# Side-chain swaps in an antibody against a thioesterase domain

The starting design is an antibody Fv that sits across strands and neighboring loops of a thioesterase domain-containing protein from Burkholderiaceae.

Starting heavy chain (HC) and light chain (LC): VH: QITLKESGPTLVKPTQTLTLTCTFSGFSLSTVVSYVSWIRQPPGKALEWLALIRFSDYTYNNPSLKSRLTVTKDTSKNQVVLTMTNMDPVDTATYYCARHGAYGAFAYWGQGTLVTVSS VL: DIQMTQSPSSLSTSVGDRVTITCRASQGVKKELAWYQQKPGKAPKLLIYEGTKLKSGVASRFSGSGSGTDFTFTISSLQPEDVATYFCQQVVKPPYTFGQGTKLEIK

Target: MAEFPVPSPFIEHLGIRFVRAEHGESELALELAPSHLNTWQVMHGGLTMTLLDVALSLAGRSASPEASGLVTVEMKTTFMQPGHGTVRAFGRVLHRSTTMVYCEGEVRDAEDRLVAKAMGTFKYLRRLAVGREIHRQPGQPSD

Here is the predicted structure of the unmutated complex.
Amino acid sequence: MAEFPVPSPFIEHLGIRFVRAEHGESELALELAPSHLNTWQVMHGGLTMTLLDVALSLAGRSASPEASGLVTVEMKTTFMQPGHGTVRAFGRVLHRSTTMVYCEGEVRDAEDRLVAKAMGTFKYLRRLAVGREIHRQPGQPSD
Amino acid sequence: QITLKESGPTLVKPTQTLTLTCTFSGFSLSTVVSYVSWIRQPPGKALEWLALIRFSDYTYNNPSLKSRLTVTKDTSKNQVVLTMTNMDPVDTATYYCARHGAYGAFAYWGQGTLVTVSS
Amino acid sequence: DIQMTQSPSSLSTSVGDRVTITCRASQGVKKELAWYQQKPGKAPKLLIYEGTKLKSGVASRFSGSGSGTDFTFTISSLQPEDVATYFCQQVVKPPYTFGQGTKLEIK
């Protein structure tokens, strides 16, 4: 299984595993631990939203190889069923422009039950330069 | 509830092109959740993974057969199609389509269709 | 490509015996490993996913262990209906390769 394209201590702390992010699609996996559950012994809604934010973000990032990253502008999440056991999150790009990308995604459990869906808008972070050529741009240090 | 069924010719002559169709019930291909693979199994032998197609129409063919395989989908008919060119007697096998479950493993399989390649 | 090597290729044992089948990947696959049962003339049936997790509806005598490159499939007490061929498969990256299979028979 590939590593996350960009390290994230928060995501690693939660135990979220990277599966893939390519061609405007993404997949994440999480084995739910007791610390991930609410008082009803189901996946905490905040964690579900975190999982979806990461999935949609990775899908959007995978669609633009020139972007250094992206930031969440907004995301709407609809929770439909309790999450149990091992869950997977899937993201995909719906539309993108030079500066913006629109994604959707969902979380499913091991029984393929639909736990939640999300739609979100993200903004690409632009790179100024790559490698040694950055010293050609005003205001950027060359080393 | 989710079912897959392979259809197509059961006999093909060497050099001909094989076209197999996988038809889904209980699941819509317009959904992003997972992807579909083709697998074959020569009589009495191991399973060989052939190709996949994702919601985005992204495909990946087994490198050993790369130029011979094409996978397409028709979401309006809820179908995935495998095309395999230049068939040879060694390609005689049962061909399966399978849907990946949420956990990546192949949770849903068609019944398979035996394709015999002979003169 | 990630090669999957199963051992043994065939096994003949008695009802009630403990059966162990191993699967080795040529590269690390973490927990992305599945085990299938296939009876003659039938499609494979998923038994174990993510290396250790039992598919719902599958008998509890089946279990899986391991991670990374070395995986083990176990039947705690062989039953007559368990006569089949068993396959491992890595699902970490395409091509999603299968092991050669282990044919299980009863003496």
């Amino acid at each position: 299984m590939a590593e996350f394209p960009v390290p994230s201590p928060f995501i690693e702390h939660l135990g979220i595993r990277f599966v893939r992010a390519e061609h405007g699609e993404s997949e994440l996996a999480l084995e739910l631990a007791p610390s991930h559950l609410n008082t009803w012994q189901v996946m905490h809604g905040g964690l579900t939203m975190t999982l979806l934010d990461v999935a949609l973000s990775l899908a959007g990032r995978s669609a633009s190889p020139e972007a250094s990253g992206l930031v969440t502008v907004e995301m709407k999440t609809t929770f439909m069923q309790p999450g149990h056991g091992t869950v997977r999150a899937f993201g995909r790009v719906l539309h993108r422009s030079t500066t913006m990308v629109y994604c959707e995604g969902e979380v499913r459990d091991a029984e393929d039950r639909l736990v939640a869906k999300a739609m979100g808008t993200f903004k690409y972070l632009r790179r100024l330069a790559v490698g040694r050529e950055i010293h050609r741009q005003p205001g950027q240090p060359s080393d | 509830q989710i079912t897959l069924k392979e259809s197509g010719p059961t006999l093909v002559k060497p050099t001909q092109t094989l076209t197999l169709t996988c038809t889904f019930s209980g699941f819509s291909l317009s959904t992003v959740v997972s992807y579909v693979s083709w697998i074959r199994q020569p009589p009495g032998k191991a399973l060989e993974w052939l190709a996949l197609i994702r919601f985005s129409d992204y495909t990946y063919n087994n490198p050993s057969l790369k130029s011979r395989l094409t996978v397409t989908k028709d979401t309006s008919k809820n179908q995935v199609v495998l095309t395999m060119t230049n068939m040879d007697p060694v390609d005689t096998a049962t061909y399966y389509c399978a849907r990946h479950g949420a956990y990546g493993a192949f949770a849903y399989w068609g019944q398979g269709t035996l394709v015999t390649v002979s003169s | 490509d990630i090669q999957m090597t199963q051992s043994p290729s065939s096994l003949s044992t008695s009802v009630g015996d403990r059966v162990t089948i191993t699967c080795r990947a040529s590269q690390g696959v973490k927990k992305e490993l599945a085990w299938y049962q296939q009876k003659p003339g039938k499609a494979p049936k998923l038994l174990i996913y993510e290396g250790t997790k039992l598919k719902s509806g599958v008998a509890s005598r089946f279990s899986g262990s391991g991670s990374g490159t070395d995986f083990t499939f176990t039947i705690s007490s062989l039953q007559p209906e368990d006569v089949a061929t068993y396959f491992c498969q890595q699902v970490v990256k395409p091509p999603y390769t299968f092991g050669q299979g282990t044919k299980l028979e009863i003496k």

Numbering is sequential along each chain, and residues without an HC or LC tag are the target's. All structures and binding effects are computed estimates, untested by experiment.

CDR-H1 rests on F90, E106 and R108, CDR-H2 meets E22, E25 and R92, and CDR-H3 reaches R88, A110 and D112. LC E32 and LC E50 form salt bridges with R17 and R88. Each variant is built on and compared with the reference, the best design so far.

## HC Y108→K

Would HC Y108→K be a gain or a loss for binding? A predicted loss. The CDR-H3 tyrosine hydrogen-bonds to D112. Lysine could in principle pair with that acid, but the variant cannot be placed reliably, so the cause is uncertain.

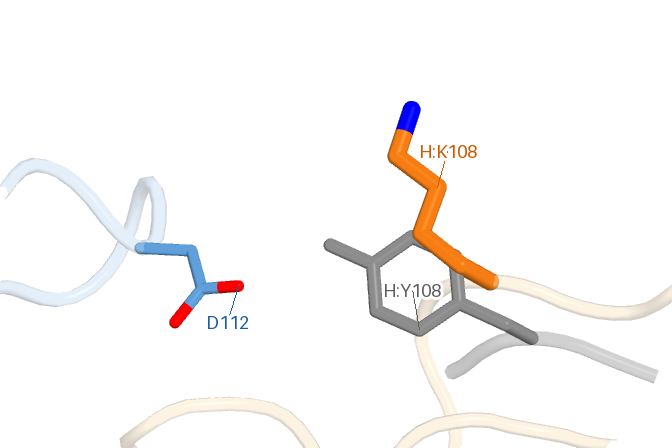
HC Y108→K beside D112, with the old side chain gray, the new one orange and target residues blue. Dashes in these pictures mark polar contacts in a single prediction; a bond that most other predictions lack is treated as absent in the text.

## HC Y103→T

Is the HC Y103→T variant a gain, a loss or neutral? A large predicted gain, making it the reference. In CDR-H3, threonine keeps tyrosine's contact with A110, though here without the backbone hydrogen bond to R88. HC A102 now rests against R108, and LC K55 pairs with E111. The smaller side chain may let the surrounding loops settle closer.

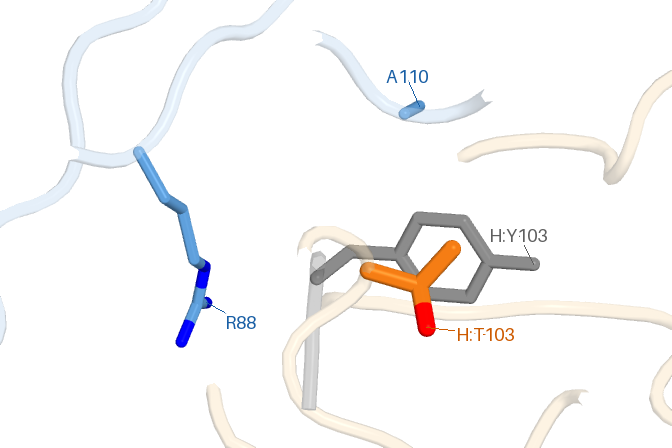
HC Y103→T with R88 and A110.

## HC V33→G

How would binding shift with HC V33→G? It is predicted to strengthen, and the swap joins the reference. Valine's packing against F90 and R92 gives way to backbone hydrogen bonds from HC G33 and HC V32 to R108. Removing the side chain plausibly lets CDR-H1 bring its backbone toward the target.

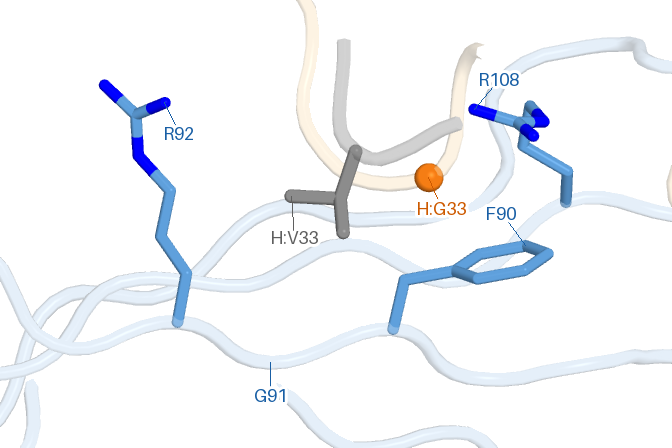
HC V33→G with F90, R92 and R108.

## HC H100→R

Would HC H100→R help or hurt binding? Neither, as modeled, so the reference stays. The CDR-H3 histidine has no lasting contact, whereas arginine forms a salt bridge with E27. It also approaches the positive R20 and R88, and HC G33 loses its bond to R108, which may cancel the benefit.

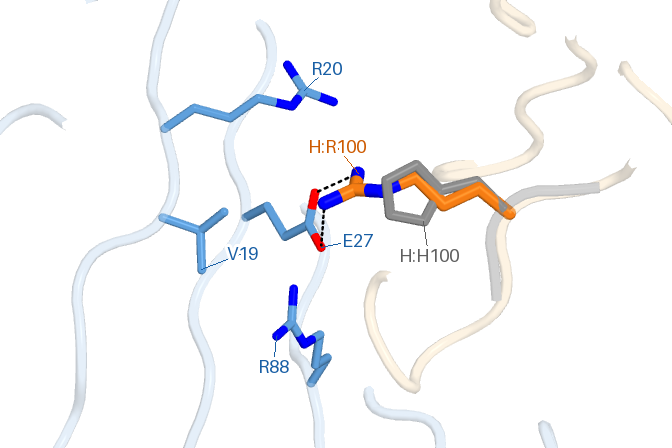
HC H100→R with R20, E27 and R88.

## LC K30→D

Does LC K30→D count as a gain, a loss or neutral? Neutral in the prediction, and it is set aside. The CDR-L1 lysine pairs with E3 and hydrogen-bonds to the A2 backbone. Aspartate pairs with R17 instead, apparently an even trade.

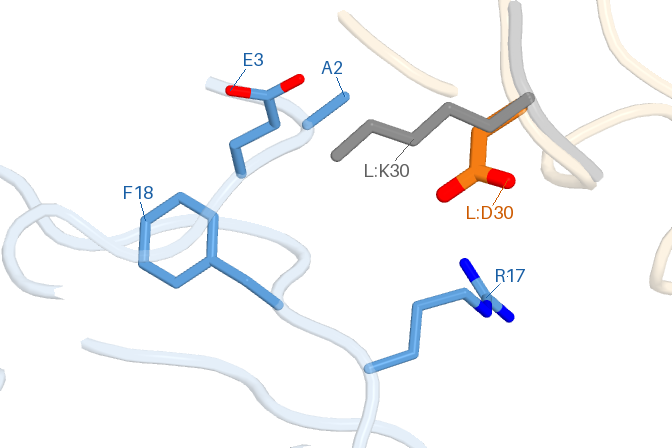
LC K30→D with A2, E3 and R17.

## LC V92→Y

How would binding shift if the binder took on LC V92→Y? No shift is expected, and the reference stands. Valine in CDR-L3 makes no persistent contact, and tyrosine only grazes A2. New contacts elsewhere, with T86 and R92, bring no clear advantage.

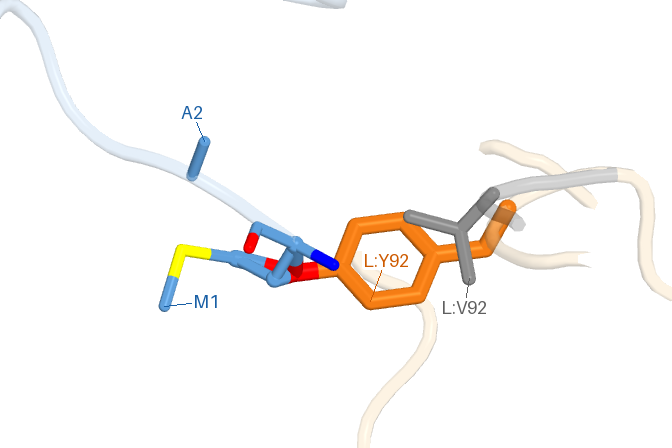
LC V92→Y with M1 and A2.

## HC T31→R, HC A102→N, LC K30→H, LC E50→Q

Would these swaps together be a gain or a loss? A large predicted loss. HC R31 gains salt bridges with E106 and D112, HC N102 gives up alanine's packing against F90, and LC H30 leaves A2 and E3 for M1 and R17. Uncharged LC Q50 bonds to T86 in place of the salt bridges with R17 and R88, while HC V32 loses part of its hold. The lost bridges and packing may be costly, but no swap is isolated.

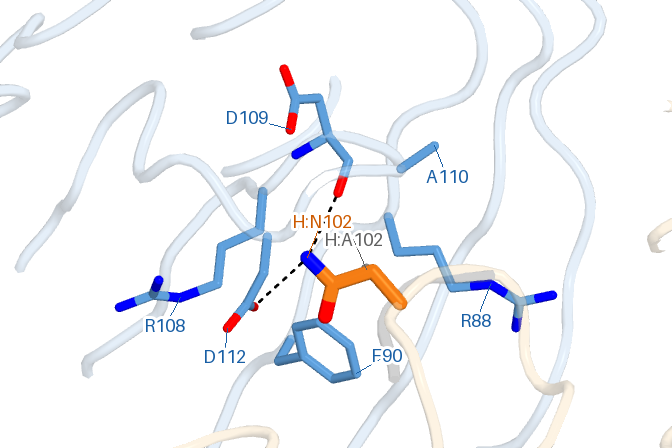
HC A102→N with R88, F90, R108 and D112.

## HC Y35→E

Is HC Y35→E a gain, a loss or neutral? It is computed to be neutral, leaving the reference unchanged. This CDR-H1 tyrosine now only brushes R20, and glutamate finds no steady partner. The bond from HC G33 to R108 disappears without evident cost.

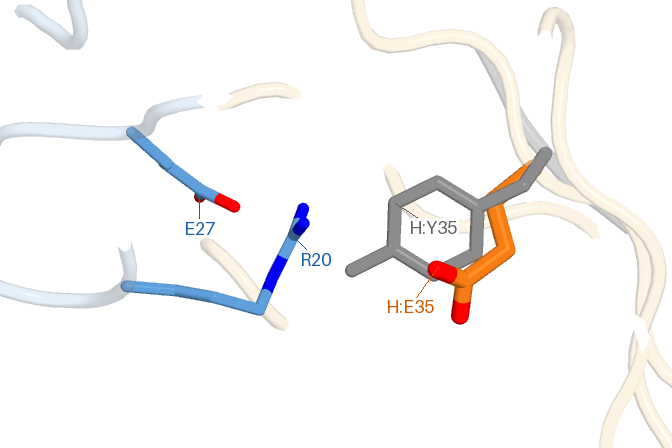
HC Y35→E with R20 and E27.

## HC R54→E, HC G104→D, LC K30→N, LC S56→R

How would binding respond to this set? It is predicted to weaken sharply, with no dependable placement of the binder. In the reference, HC R54 pairs with E22 and E25 and LC K30 with E3, while HC G104 skims R88 and LC S56 skims E111. An acid facing E22 and E25 could be repelled, though any of the swaps may contribute.

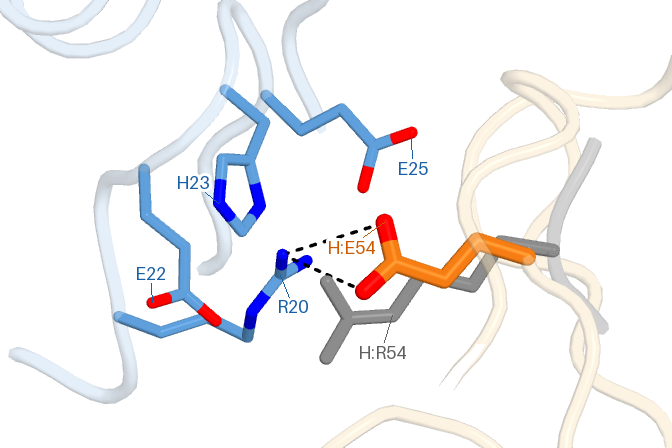
HC R54→E with R20, E22 and E25.

## HC V32→H

Would HC V32→H be a gain or a loss? A large loss in modeled binding. The CDR-H1 valine nestles among F90, G91, R92, G105 and E106. Histidine keeps the backbone bond to R108 and most of that packing but trades G91 for E104, and HC G33 loses its bond. These modest changes hardly explain the drop; perhaps a larger, polar ring fits poorly over the target's glycines.

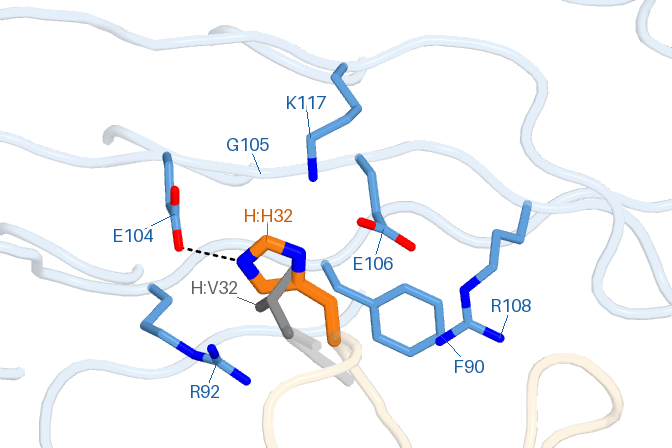
HC V32→H with F90, R92, E104 and G105.

## HC T31→Y, HC V32→S, HC R54→S, HC A102→Y

Is this combination a gain, a loss or neutral? A large computed loss. HC Y31 stays peripheral, and HC Y102 packs against F90, R108 and D112 without alanine's backbone bonds to R88 and D112. HC S32 touches only E106, and HC S54 replaces arginine's salt bridges with a hydrogen bond to E25. Reduced packing and charge pairing probably share the blame.

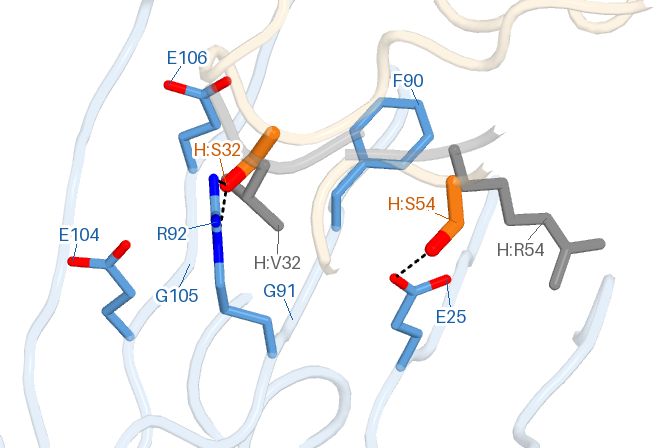
HC V32→S and HC R54→S with E25, F90 and E106.

## HC S30→G, HC V32→I, HC G33→S, HC Y108→W

How would binding shift with these swaps? It is expected to weaken. HC G30 drops a faint contact with R92, and HC I32 loses G91 and the backbone bond to R108. HC W108 still lies against D112 but lacks tyrosine's hydrogen bond. HC S33 bonds to E106 and R108, seemingly too little to compensate, though the individual effects cannot be separated.

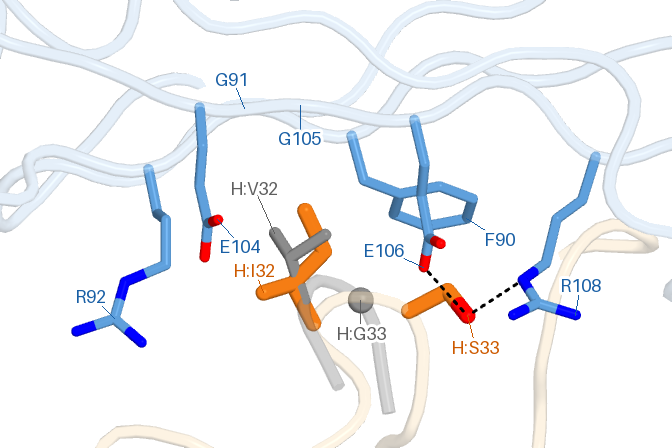
HC V32→I and HC G33→S with F90, G91, E106 and R108.

## HC V32→Y, HC Y35→E, HC S56→A, LC Y49→E

Would this group help or hurt binding? It is predicted to hurt greatly, and the complex is too uncertain to show new contacts. Tyrosine may be too bulky for the HC V32 site, alanine lacks a hydroxyl for E25, and LC E49 removes a framework ring lying against T86 and A110. HC Y35→E is neutral alone, so suspicion falls on the others.

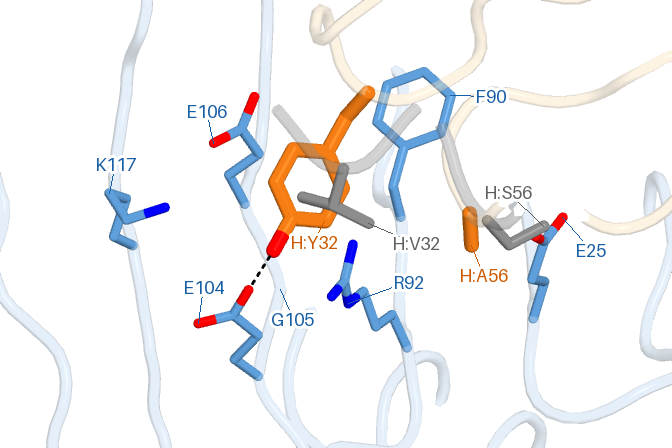
HC V32→Y and HC S56→A with E25, F90 and R92.

## HC F55→Y, HC S56→R, HC Y58→D, HC G104→T

Does this variant rate as a gain, a loss or neutral? A large predicted loss, with no trustworthy bound structure. In the reference, HC F55 leans on E25 and R92, HC S56 bonds to E25, HC Y58 covers H23, and HC G104 grazes R88. Disturbing so much of CDR-H2 may spoil its fit, but the cause is unresolved.

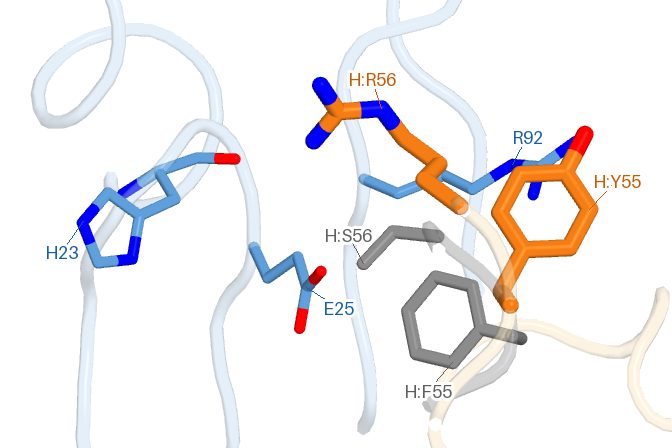
HC S56→R and HC F55→Y, laid onto the reference's pose, with H23, E25 and R92.

## HC Y35→E, HC H100→R, LC K30→D, LC V92→Y

How would binding shift if the binder took on these swaps together? It is predicted to strengthen, and this becomes the reference, although each swap is neutral alone. HC R100 gains a salt bridge with E27, and LC D30 switches from E3 to R17, while HC E35 and LC Y92 have no stable target contact. HC S30 bonds to R92 and LC Y49 to T86, as HC G33 releases R108. These changes also occur with single swaps, so they do not explain the joint gain. Possibly HC E35 offsets the charge that HC R100 brings near R20.

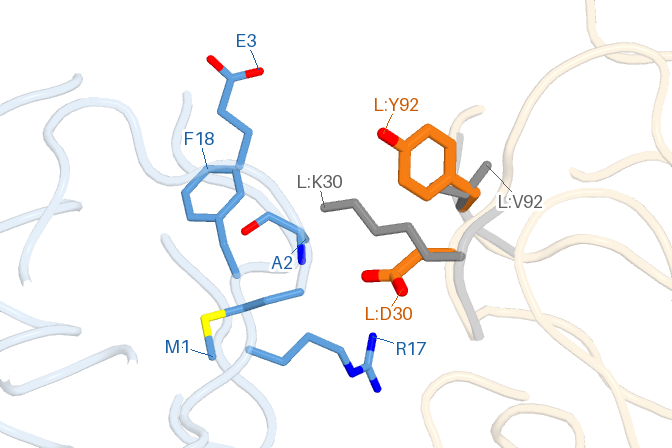
LC K30→D and LC V92→Y with A2, E3 and R17.

## The resulting design

The best design overall carries HC V33→G, HC Y35→E, HC H100→R, HC Y103→T, LC K30→D and LC V92→Y. Its interface is confidently modeled, and its predicted binding is far better than the start's.

Its sequence: VH: QITLKESGPTLVKPTQTLTLTCTFSGFSLSTVGSEVSWIRQPPGKALEWLALIRFSDYTYNNPSLKSRLTVTKDTSKNQVVLTMTNMDPVDTATYYCARRGATGAFAYWGQGTLVTVSS VL: DIQMTQSPSSLSTSVGDRVTITCRASQGVDKELAWYQQKPGKAPKLLIYEGTKLKSGVASRFSGSGSGTDFTFTISSLQPEDVATYFCQQVYKPPYTFGQGTKLEIK

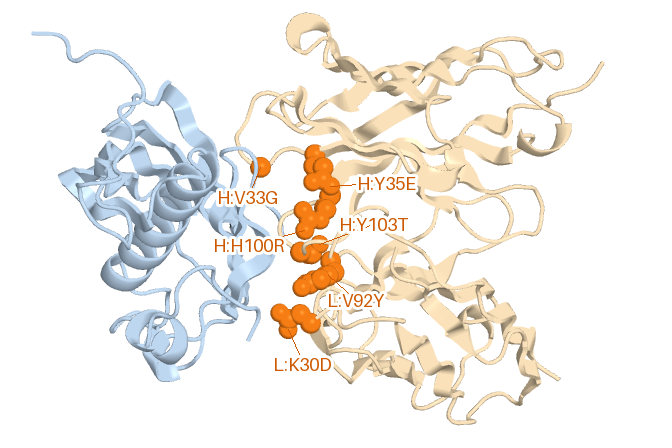
The whole complex, target pale blue and binder pale orange, with side chains that differ from the start as orange spheres.

## What this target wants

The predictions favor compact residues near F90, R108 and A110: valine at HC 32, glycine at HC 33 and threonine at HC 103, with HC A102 supplying backbone bonds. Around them, the favored design matches charges: HC R54 with E22 and E25, HC R99 with D112, LC E32 and LC E50 with R17 and R88, and LC K55 with E111. Arginine at HC 100 and aspartate at LC 30 show a benefit only in the combination that includes HC E35 and LC Y92.

The predictions argue most directly against histidine at HC 32 and lysine in place of HC Y108. Grouped swaps suggest, less firmly, avoiding other replacements for HC V32, removing the charge pairs of HC R54 or LC E50, or broadly rewriting CDR-H2.